# Reading a minibinder interface, swap by swap

The surface this binder covers runs across a helix, strand edges and loops, mixing nonpolar side chains with exposed backbone and a few charges. It belongs to a bacterial putative Se/S carrier protein-like domain-containing protein, possibly just one domain of it.

Target sequence: MKKEGCYVLILPSIHHILKVEKGAKSRSISVELIPTPRQISSDCGMAVELYPEVLERLLAMVTEINVPDWELYRREGGDYQLVREPGATGSQA

Starting design, a 92-residue minibinder: PLPVTPEEAAELREEVEDFIEGTEKAFRKLRDFPDNLRKALRSYMREFRQLARLLRQVGEEDLLEEMREGFRDSVEEFLPEELDEVEAFINQ

Structure prediction before any mutation:
């Protein structure tokens, strides 16, 4: 279900999850809706899972459609690290 | 009722259709994860209340009934033990 090296996008509500899924579908960006992992706190119980190859396209879309208050996690070693990437600022190593 | 443009009415219909479809899909994906399913139910109940209030304000009673029935159907299929509470909630 959860894949090593994938990303998990946390959104504040079901409304935002549906908006992101719809936007991704219209742009042919492959994402999956998953149960929010137990290690990640969320009030809505669901999150968006994506592979690294679509990350930049998805985040560009999220910015374009003005989805607020998102957080991005990366799955590493059976755990999740908050990586929050609102852009390429300071992405040097 | 507050007036809406034809474009606004179409957007409301799309939001209701997305709500109904999204609820069923989310519950189906979460059916084996009871804690997540309960959180999703509570999240959708909050969104139902917000959208229902707007639909009443603009006089979209038929669309509100569609949303009520679609939500009820998903709860009945995936969370039947919660159905009585949800029925009371959505019929407020």
């Amino acid at each position: 279900m959860k894949k090593e090296g994938c990303y998990v996008l946390i959104l504040p509500s079901i409304h935002h999850i549906l908006k992101v899924e719809k936007g991704a579908k219209s742009r042919s960006i492959s994402v999956e809706l998953i149960p929010t992992p137990r290690q990640i706190s969320s009030d809505c119980g669901m999150a968006v899972e994506l592979y690294p190859e679509v990350l930049e396209r998805l985040l560009a879309m999220v910015t374009e459609i003005n989805v607020p208050d998102w957080e991005l996690y990366r799955r590493e070693g059976g755990d999740y690290q908050l990586v929050r990437e609102p852009g390429a600022t300071g992405s040097q190593a | 009722p507050l007036p809406v443009t034809p474009e606004e009415a179409a957007e409301l219909r799309e939001e209701v259709e997305d709500f109904i479809e999204g609820t069923e899909k989310a519950f189906r994906k979460l059916r084996d994860f009871p804690d997540n399913l309960r959180k999703a139910l509570r999240s959708y109940m909050r969104e139902f209340r917000q959208l229902a209030r707007l639909l009443r304000q603009v006089g979209e009673e038929d669309l509100l009934e569609e949303m009520r029935e679609g939500f009820r159907d998903s709860v009945e299929e995936f969370l039947p033990e919660e159905l009585d509470e949800v029925e009371a909630f959505i019929n407020q």

The binder's first helix lies along target Lys22, Glu21, Leu33, Pro35 and Met46. A connecting loop also meets Pro35, and the second helix faces target Ile14, His15 and the loop from Ser42 to Gly45.

All structures and outcomes here are predictions, with no affinity measurements behind them. Each round makes a swap in the running best, initially the starting design, and is judged against it.

## Round 1: F33R

What happens when Phe33, in the binder's loop, becomes arginine?

Result: Predicted binding is greatly reduced. The phenylalanine rests against target Pro35, whereas the arginine variant cannot be placed reliably on the target. Aromatic rings pair well with proline, and a flexible, charged chain is probably a poor substitute. Phe33 stays.

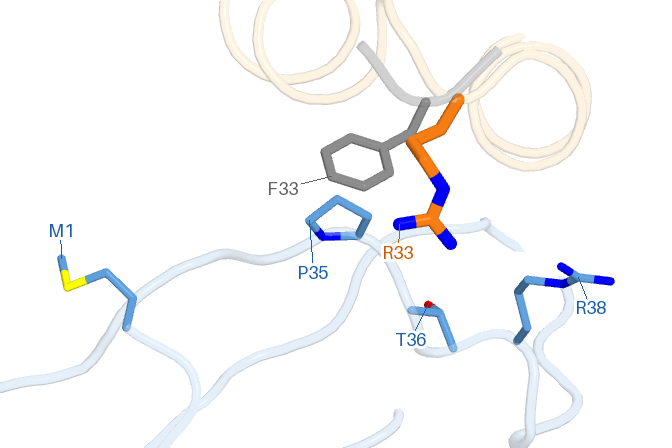
F33R near target Met1, Pro35, Thr36 and Arg38, with the old side chain gray, the new one orange and target residues blue. Here and below, any dashes link polar atoms that lie close in one sampled model; the text counts only contacts that most of the models share.

## Round 2: A40R

How does arginine fare in place of Ala40, in the binder's second helix?

Result: The variant ranks worse. Ala40 makes a backbone-to-backbone hydrogen bond with target Cys44. Arg40 has no lasting contact, and the binder sits differently. Such a close backbone approach likely leaves little room for a long side chain, so alanine remains.

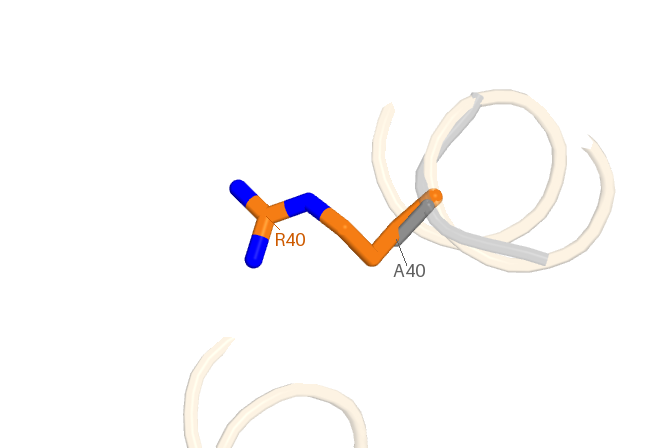
A40R, with the old binder laid onto the new pose and no target residue close enough to draw.

## Round 3: E47R

What does reversing the charge at binder Glu47, further along that helix, do?

Result: The swap is predicted to destabilize the complex severely. Glu47 lies against target His15, but with arginine the binder's position becomes uncertain. A bulky positive group may suit the histidine's surroundings poorly, though neither size nor charge can be singled out. The swap is dropped.

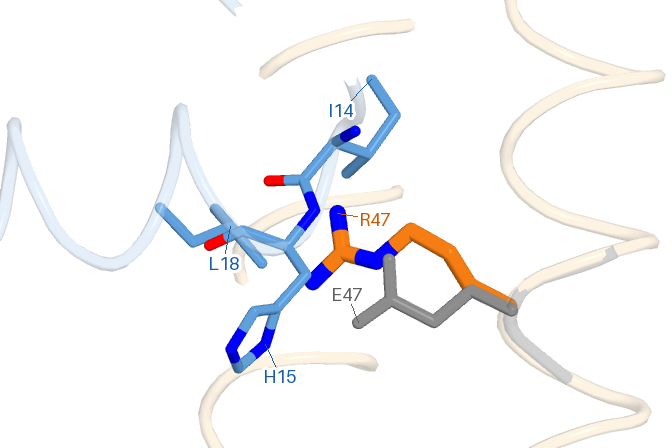
E47R laid onto the earlier design's pose, beside target Ile14, His15 and Leu18.

## Round 4: K25Q

What if Lys25, in the binder's first helix, becomes neutral glutamine?

Result: Predicted binding is essentially unchanged. The lysine's salt bridge to target Glu21 disappears, and glutamine finds no regular partner. Water competes for exposed charges, which may explain why this pairing seems worth little. The running best keeps Lys25.

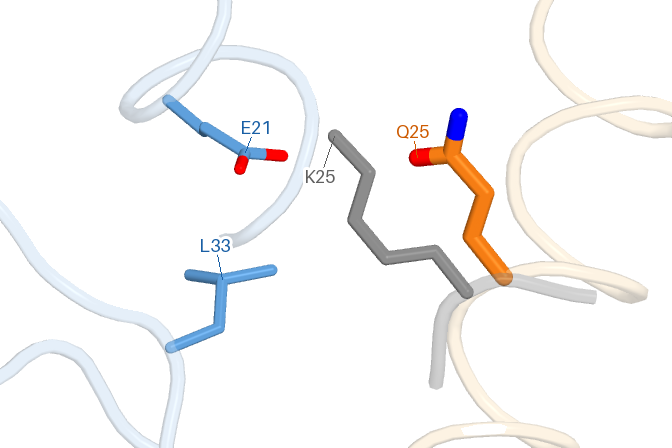
K25Q with target Glu21 and Leu33.

## Round 5: F33N

How does asparagine do in place of binder Phe33?

Result: This swap is expected to reduce affinity. No dependable binding arrangement emerges to replace the one with Phe33 against target Pro35. Asparagine is uncharged, so the trouble at this position probably extends beyond charge to the loss of nonpolar surface. It is not adopted.

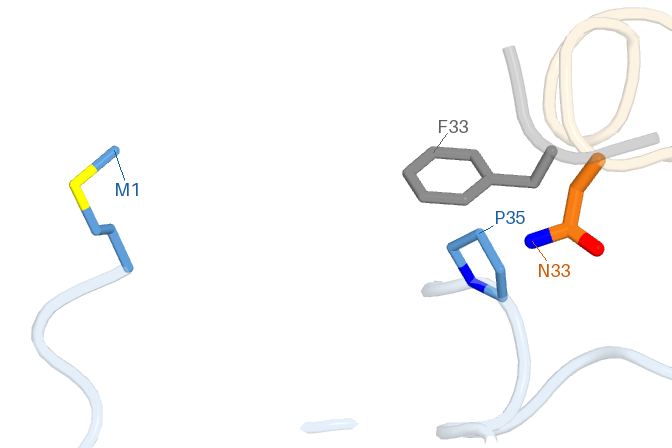
F33N with target Met1 and Pro35.

## Round 6: F33L

And what about leucine at binder position 33?

Result: Leucine is predicted to be harmful. It still touches target Pro35, while binder Lys29 gains a salt bridge to target Glu32 and binder Glu47 a hydrogen bond to target His15. Those additions do not rescue it, perhaps because a branched chain covers proline less well than a flat ring. Phenylalanine is retained.

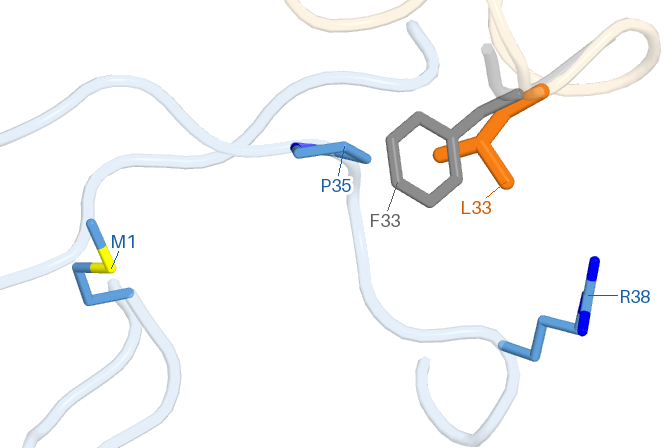
F33L with target Met1, Pro35 and Arg38.

## Round 7: L30K

What follows from replacing Leu30, in the binder's first helix, with lysine?

Result: The design ranks far worse. Leu30 nestles against target Pro35 and Met46, both nonpolar, and the lysine variant has no trustworthy placement. Burying a charge there would mean stripping away its water, a plausible reason for the loss. Leu30 stays.

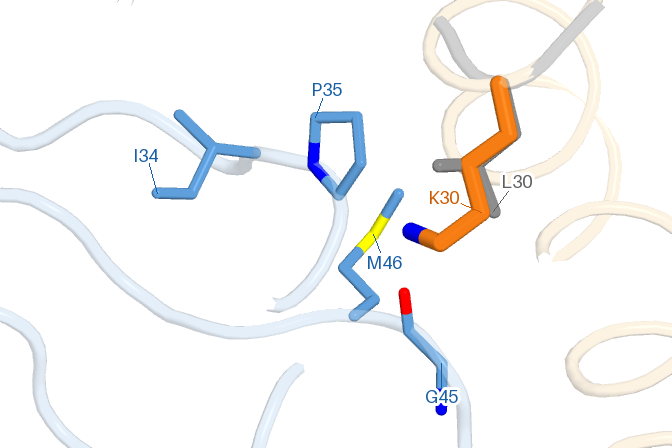
L30K laid onto the earlier design's pose, near target Ile34, Pro35, Gly45 and Met46.

## Round 8: N36Y

How does tyrosine compare with Asn36, early in the binder's second helix?

Result: A large drop in affinity is expected. Asn36 fits against target Pro35 and Gly45 and hydrogen-bonds to the backbone of Thr36 and Gly45. With tyrosine, the complex cannot be modelled with confidence. The big ring probably neither fits the space nor reproduces the small amide's bonding, and the swap is discarded.

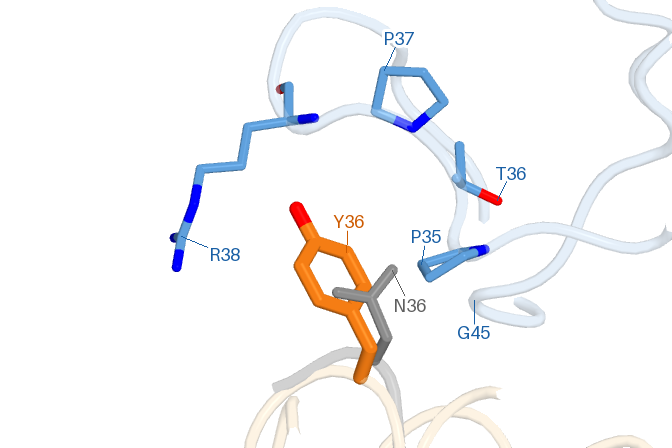
N36Y laid onto the earlier design's pose, near target Pro35, Thr36, Pro37, Arg38 and Gly45.

## Round 9: F33M

What does methionine do in place of binder Phe33?

Result: Predicted binding is reduced. Methionine keeps the contact with target Pro35, as leucine does, so the contacts alone do not explain the decline. Taken together, the swaps here suggest that nonpolar character preserves the placement, while phenylalanine's rigid ring adds something more. Phe33 remains.

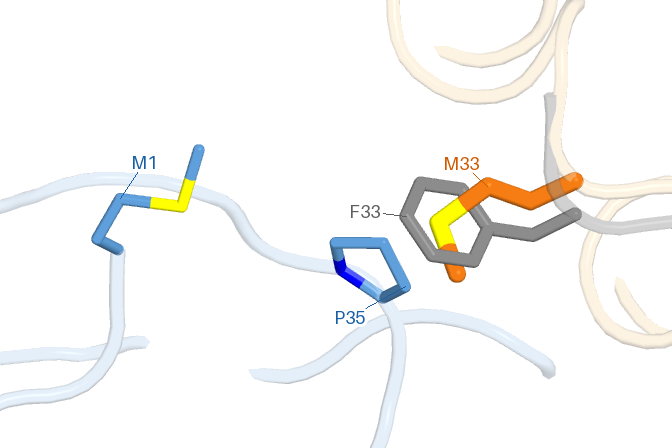
F33M with target Met1 and Pro35.

## Round 10: D18S

What happens when Asp18, in the binder's first helix, becomes serine?

Result: The swap is predicted to be harmless, though it brings no gain. Aspartate forms a salt bridge with target Lys22, which serine only grazes. Binder Glu14 also pairs with that lysine in the running best and may make Asp18 partly redundant. The running best is unchanged.

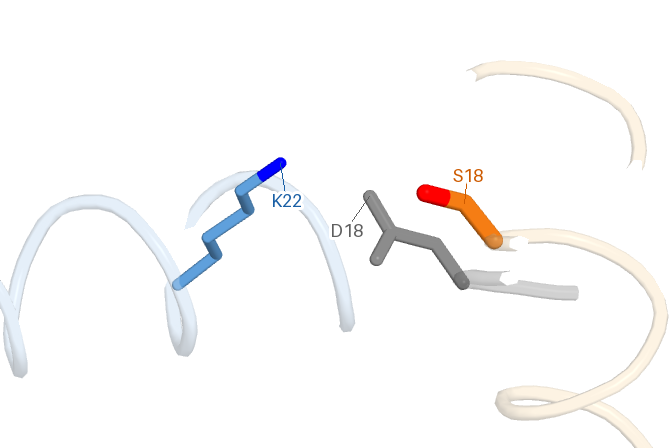
D18S with target Lys22.

## Round 11: A40V

How does valine fare in place of binder Ala40?

Result: Valine is predicted to destabilize the complex. It touches target Ile14 and Gly45, but the backbone hydrogen bond to target Cys44 is lost, along with binder Ser43's contact with that cysteine. As with arginine, extra bulk seems to prevent a close approach to the target loop. Ala40 is kept.

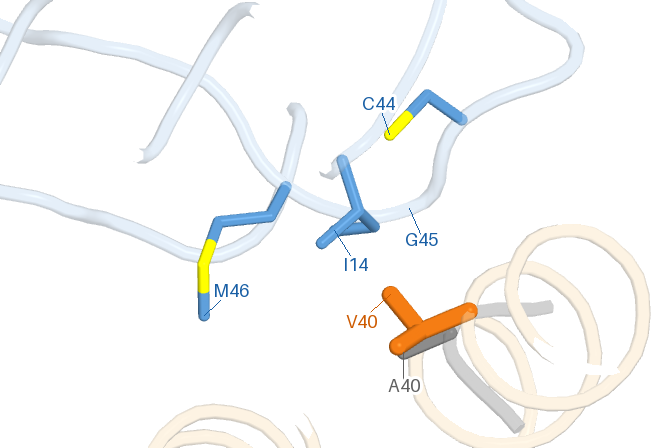
A40V with target Ile14, Cys44, Gly45 and Met46.

## Round 12: Y44F

What does removing the hydroxyl from Tyr44, in the binder's second helix, do?

Result: Predicted binding is greatly improved. Tyrosine contacts target Ile14, while phenylalanine reaches both Ile14 and Leu18. A hydroxyl is costly to bury without a partner, so its removal probably lets the ring settle against these nonpolar side chains. Y44F is carried forward in the new running best.

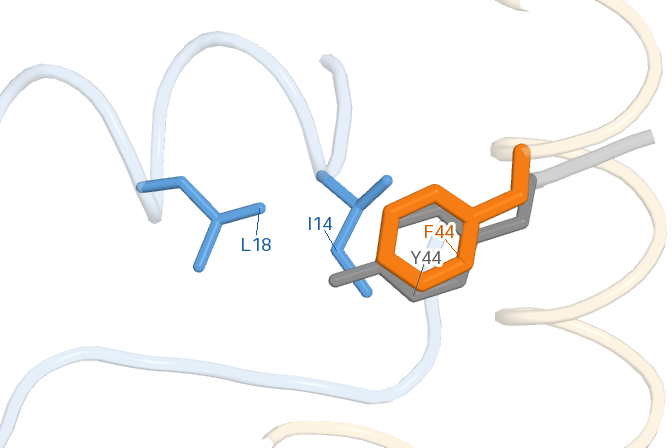
Y44F with target Ile14 and Leu18.

## Round 13: K29Q

What if Lys29, in the binder's first helix, becomes glutamine?

Result: The variant ranks worse than the running best. Lys29 lies against target Leu33 and Met46. Glutamine keeps the Met46 contact but trades packing against Leu33 for a hydrogen bond to its backbone. Lysine's long hydrocarbon stem may be the more useful feature here, and Lys29 stays.

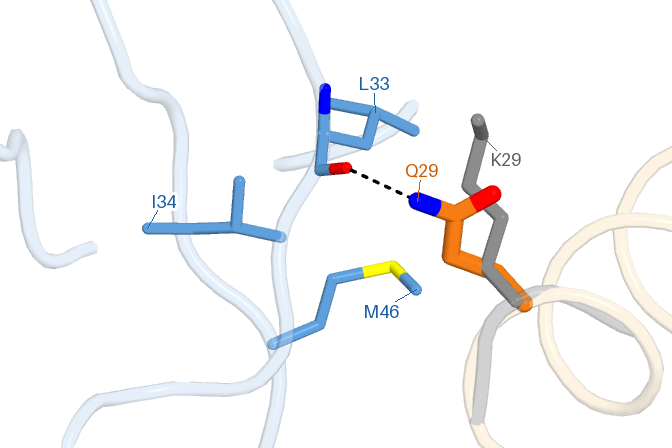
K29Q with target Leu33, Ile34 and Met46.

## Round 14: S43T

What comes of adding a methyl group to Ser43, in the binder's second helix?

Result: Threonine is predicted to be very harmful. In the running best, Ser43 hydrogen-bonds to the backbone of target Ile14 and touches Ile14 and Cys44. Threonine instead meets target Ser13 and bonds to the backbone of Asp43.

Binder Lys39 also loses its contact with target Cys44, Ala40 its backbone bond to that residue, and Phe44 its contact with target Leu18. The branch apparently disturbs a tight fit well beyond its own position. Serine remains.

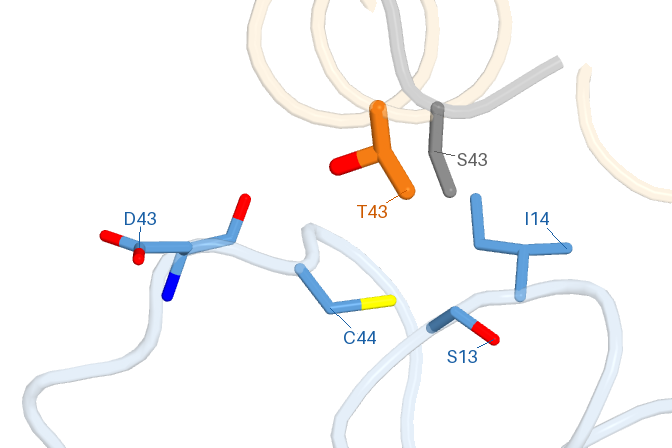
S43T with target Ser13, Ile14, Asp43 and Cys44.

## Round 15: A26I

How does isoleucine compare with Ala26, in the binder's first helix?

Result: The swap is expected to enhance affinity. Alanine reaches only target Met46, whereas isoleucine spans Ile14, Leu18 and Met46. Binder Ala40 also gains contact with target Ile14. The larger side chain likely fills spare room in the nonpolar patch that Phe44 shares. A26I joins Y44F in the running best.

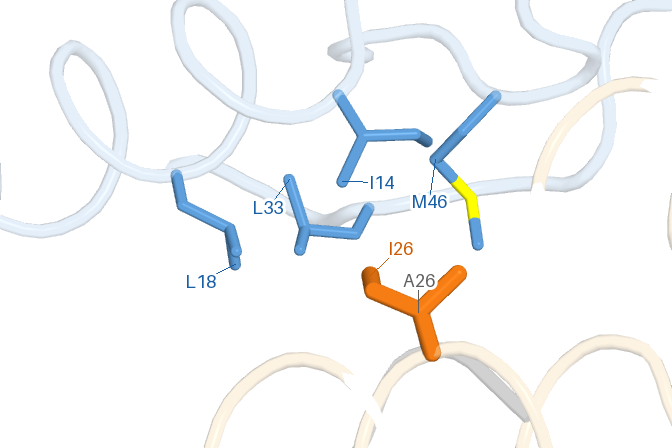
A26I with target Ile14, Leu18, Leu33 and Met46.

## Round 16: S43K

What does lysine do in place of binder Ser43?

Result: Predicted binding is reduced. Lysine still touches target Ile14 and Cys44, adds a salt bridge to Asp43, and bonds to the backbone of Pro12 instead of Ile14. However, binder Ala40 loses its backbone bond to target Cys44, and binder Glu47 lets go of target His15. As with threonine, a larger residue seems to unsettle its neighbors. Ser43 is retained.

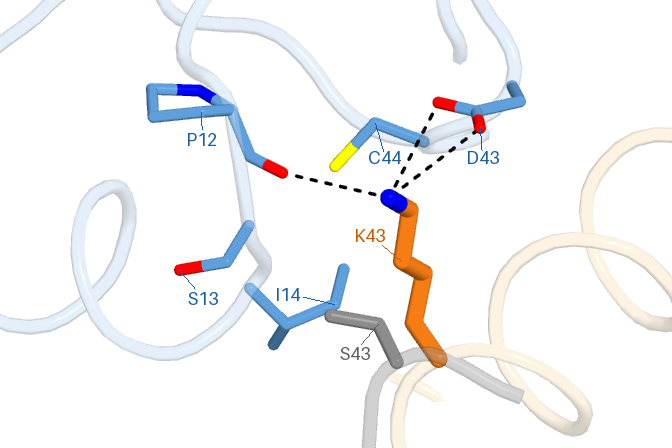
S43K with target Pro12, Ser13, Ile14, Asp43 and Cys44.

## Round 17: E47S

What happens when binder Glu47 becomes serine?

Result: The design ranks about the same. Glutamate touches and hydrogen-bonds to target His15, while serine hardly reaches it. That interaction therefore looks dispensable, suggesting that arginine's earlier penalty reflects what it adds more than what it removes. Glu47 stays.

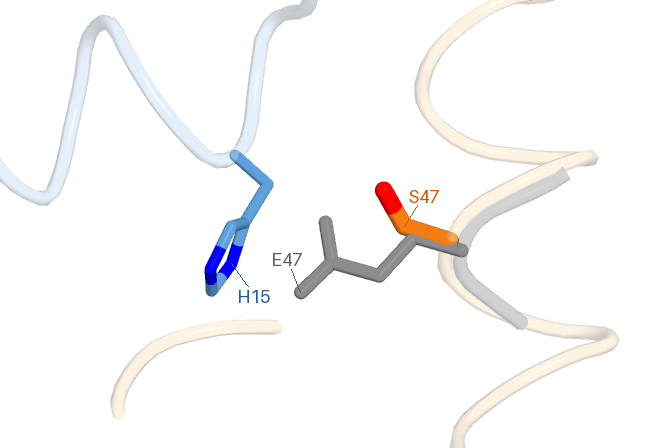
E47S with target His15.

## What this target wants from a binder

The best design overall carries Y44F+A26I. It ranks far better than the start, and its interface is predicted with confidence.

Final sequence: PLPVTPEEAAELREEVEDFIEGTEKIFRKLRDFPDNLRKALRSFMREFRQLARLLRQVGEEDLLEEMREGFRDSVEEFLPEELDEVEAFINQ

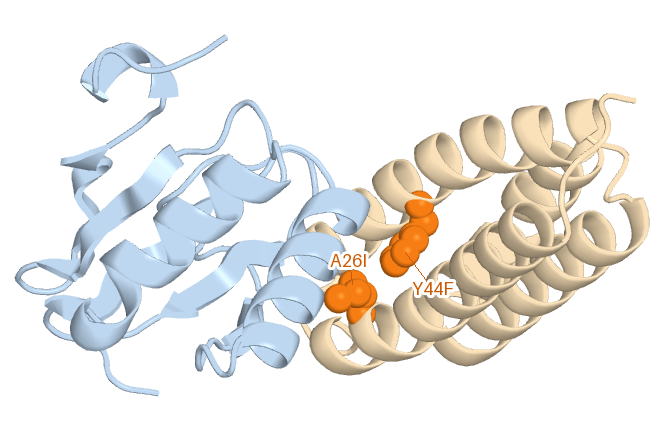
The whole final complex, with the target pale blue, the binder pale orange and the changed side chains at positions 26 and 44 as orange spheres.

The predictions favor close nonpolar coverage of target Ile14, Leu18, Met46 and Pro35. On the binder, that means isoleucine over alanine at 26, phenylalanine over tyrosine at 44, leucine at 30 and phenylalanine at 33. Lysine is preferred to glutamine at 29, possibly for its stem.

Along the target's backbone, the predictions favor compact binder residues: Asn36 bonding to target Thr36 and Gly45, Ala40 to Cys44, and Ser43 to Ile14. Every enlargement tried at these positions ranks worse, even those that make new contacts.

The polar contacts of binder Asp18, Lys25 and Glu47 can each be given up with little predicted effect, though they are tested only one at a time. The changes to avoid, by these predictions, are a positive charge at binder position 30 or 33, losing the ring at 33, arginine at 47, and added bulk at 36, 40 or 43.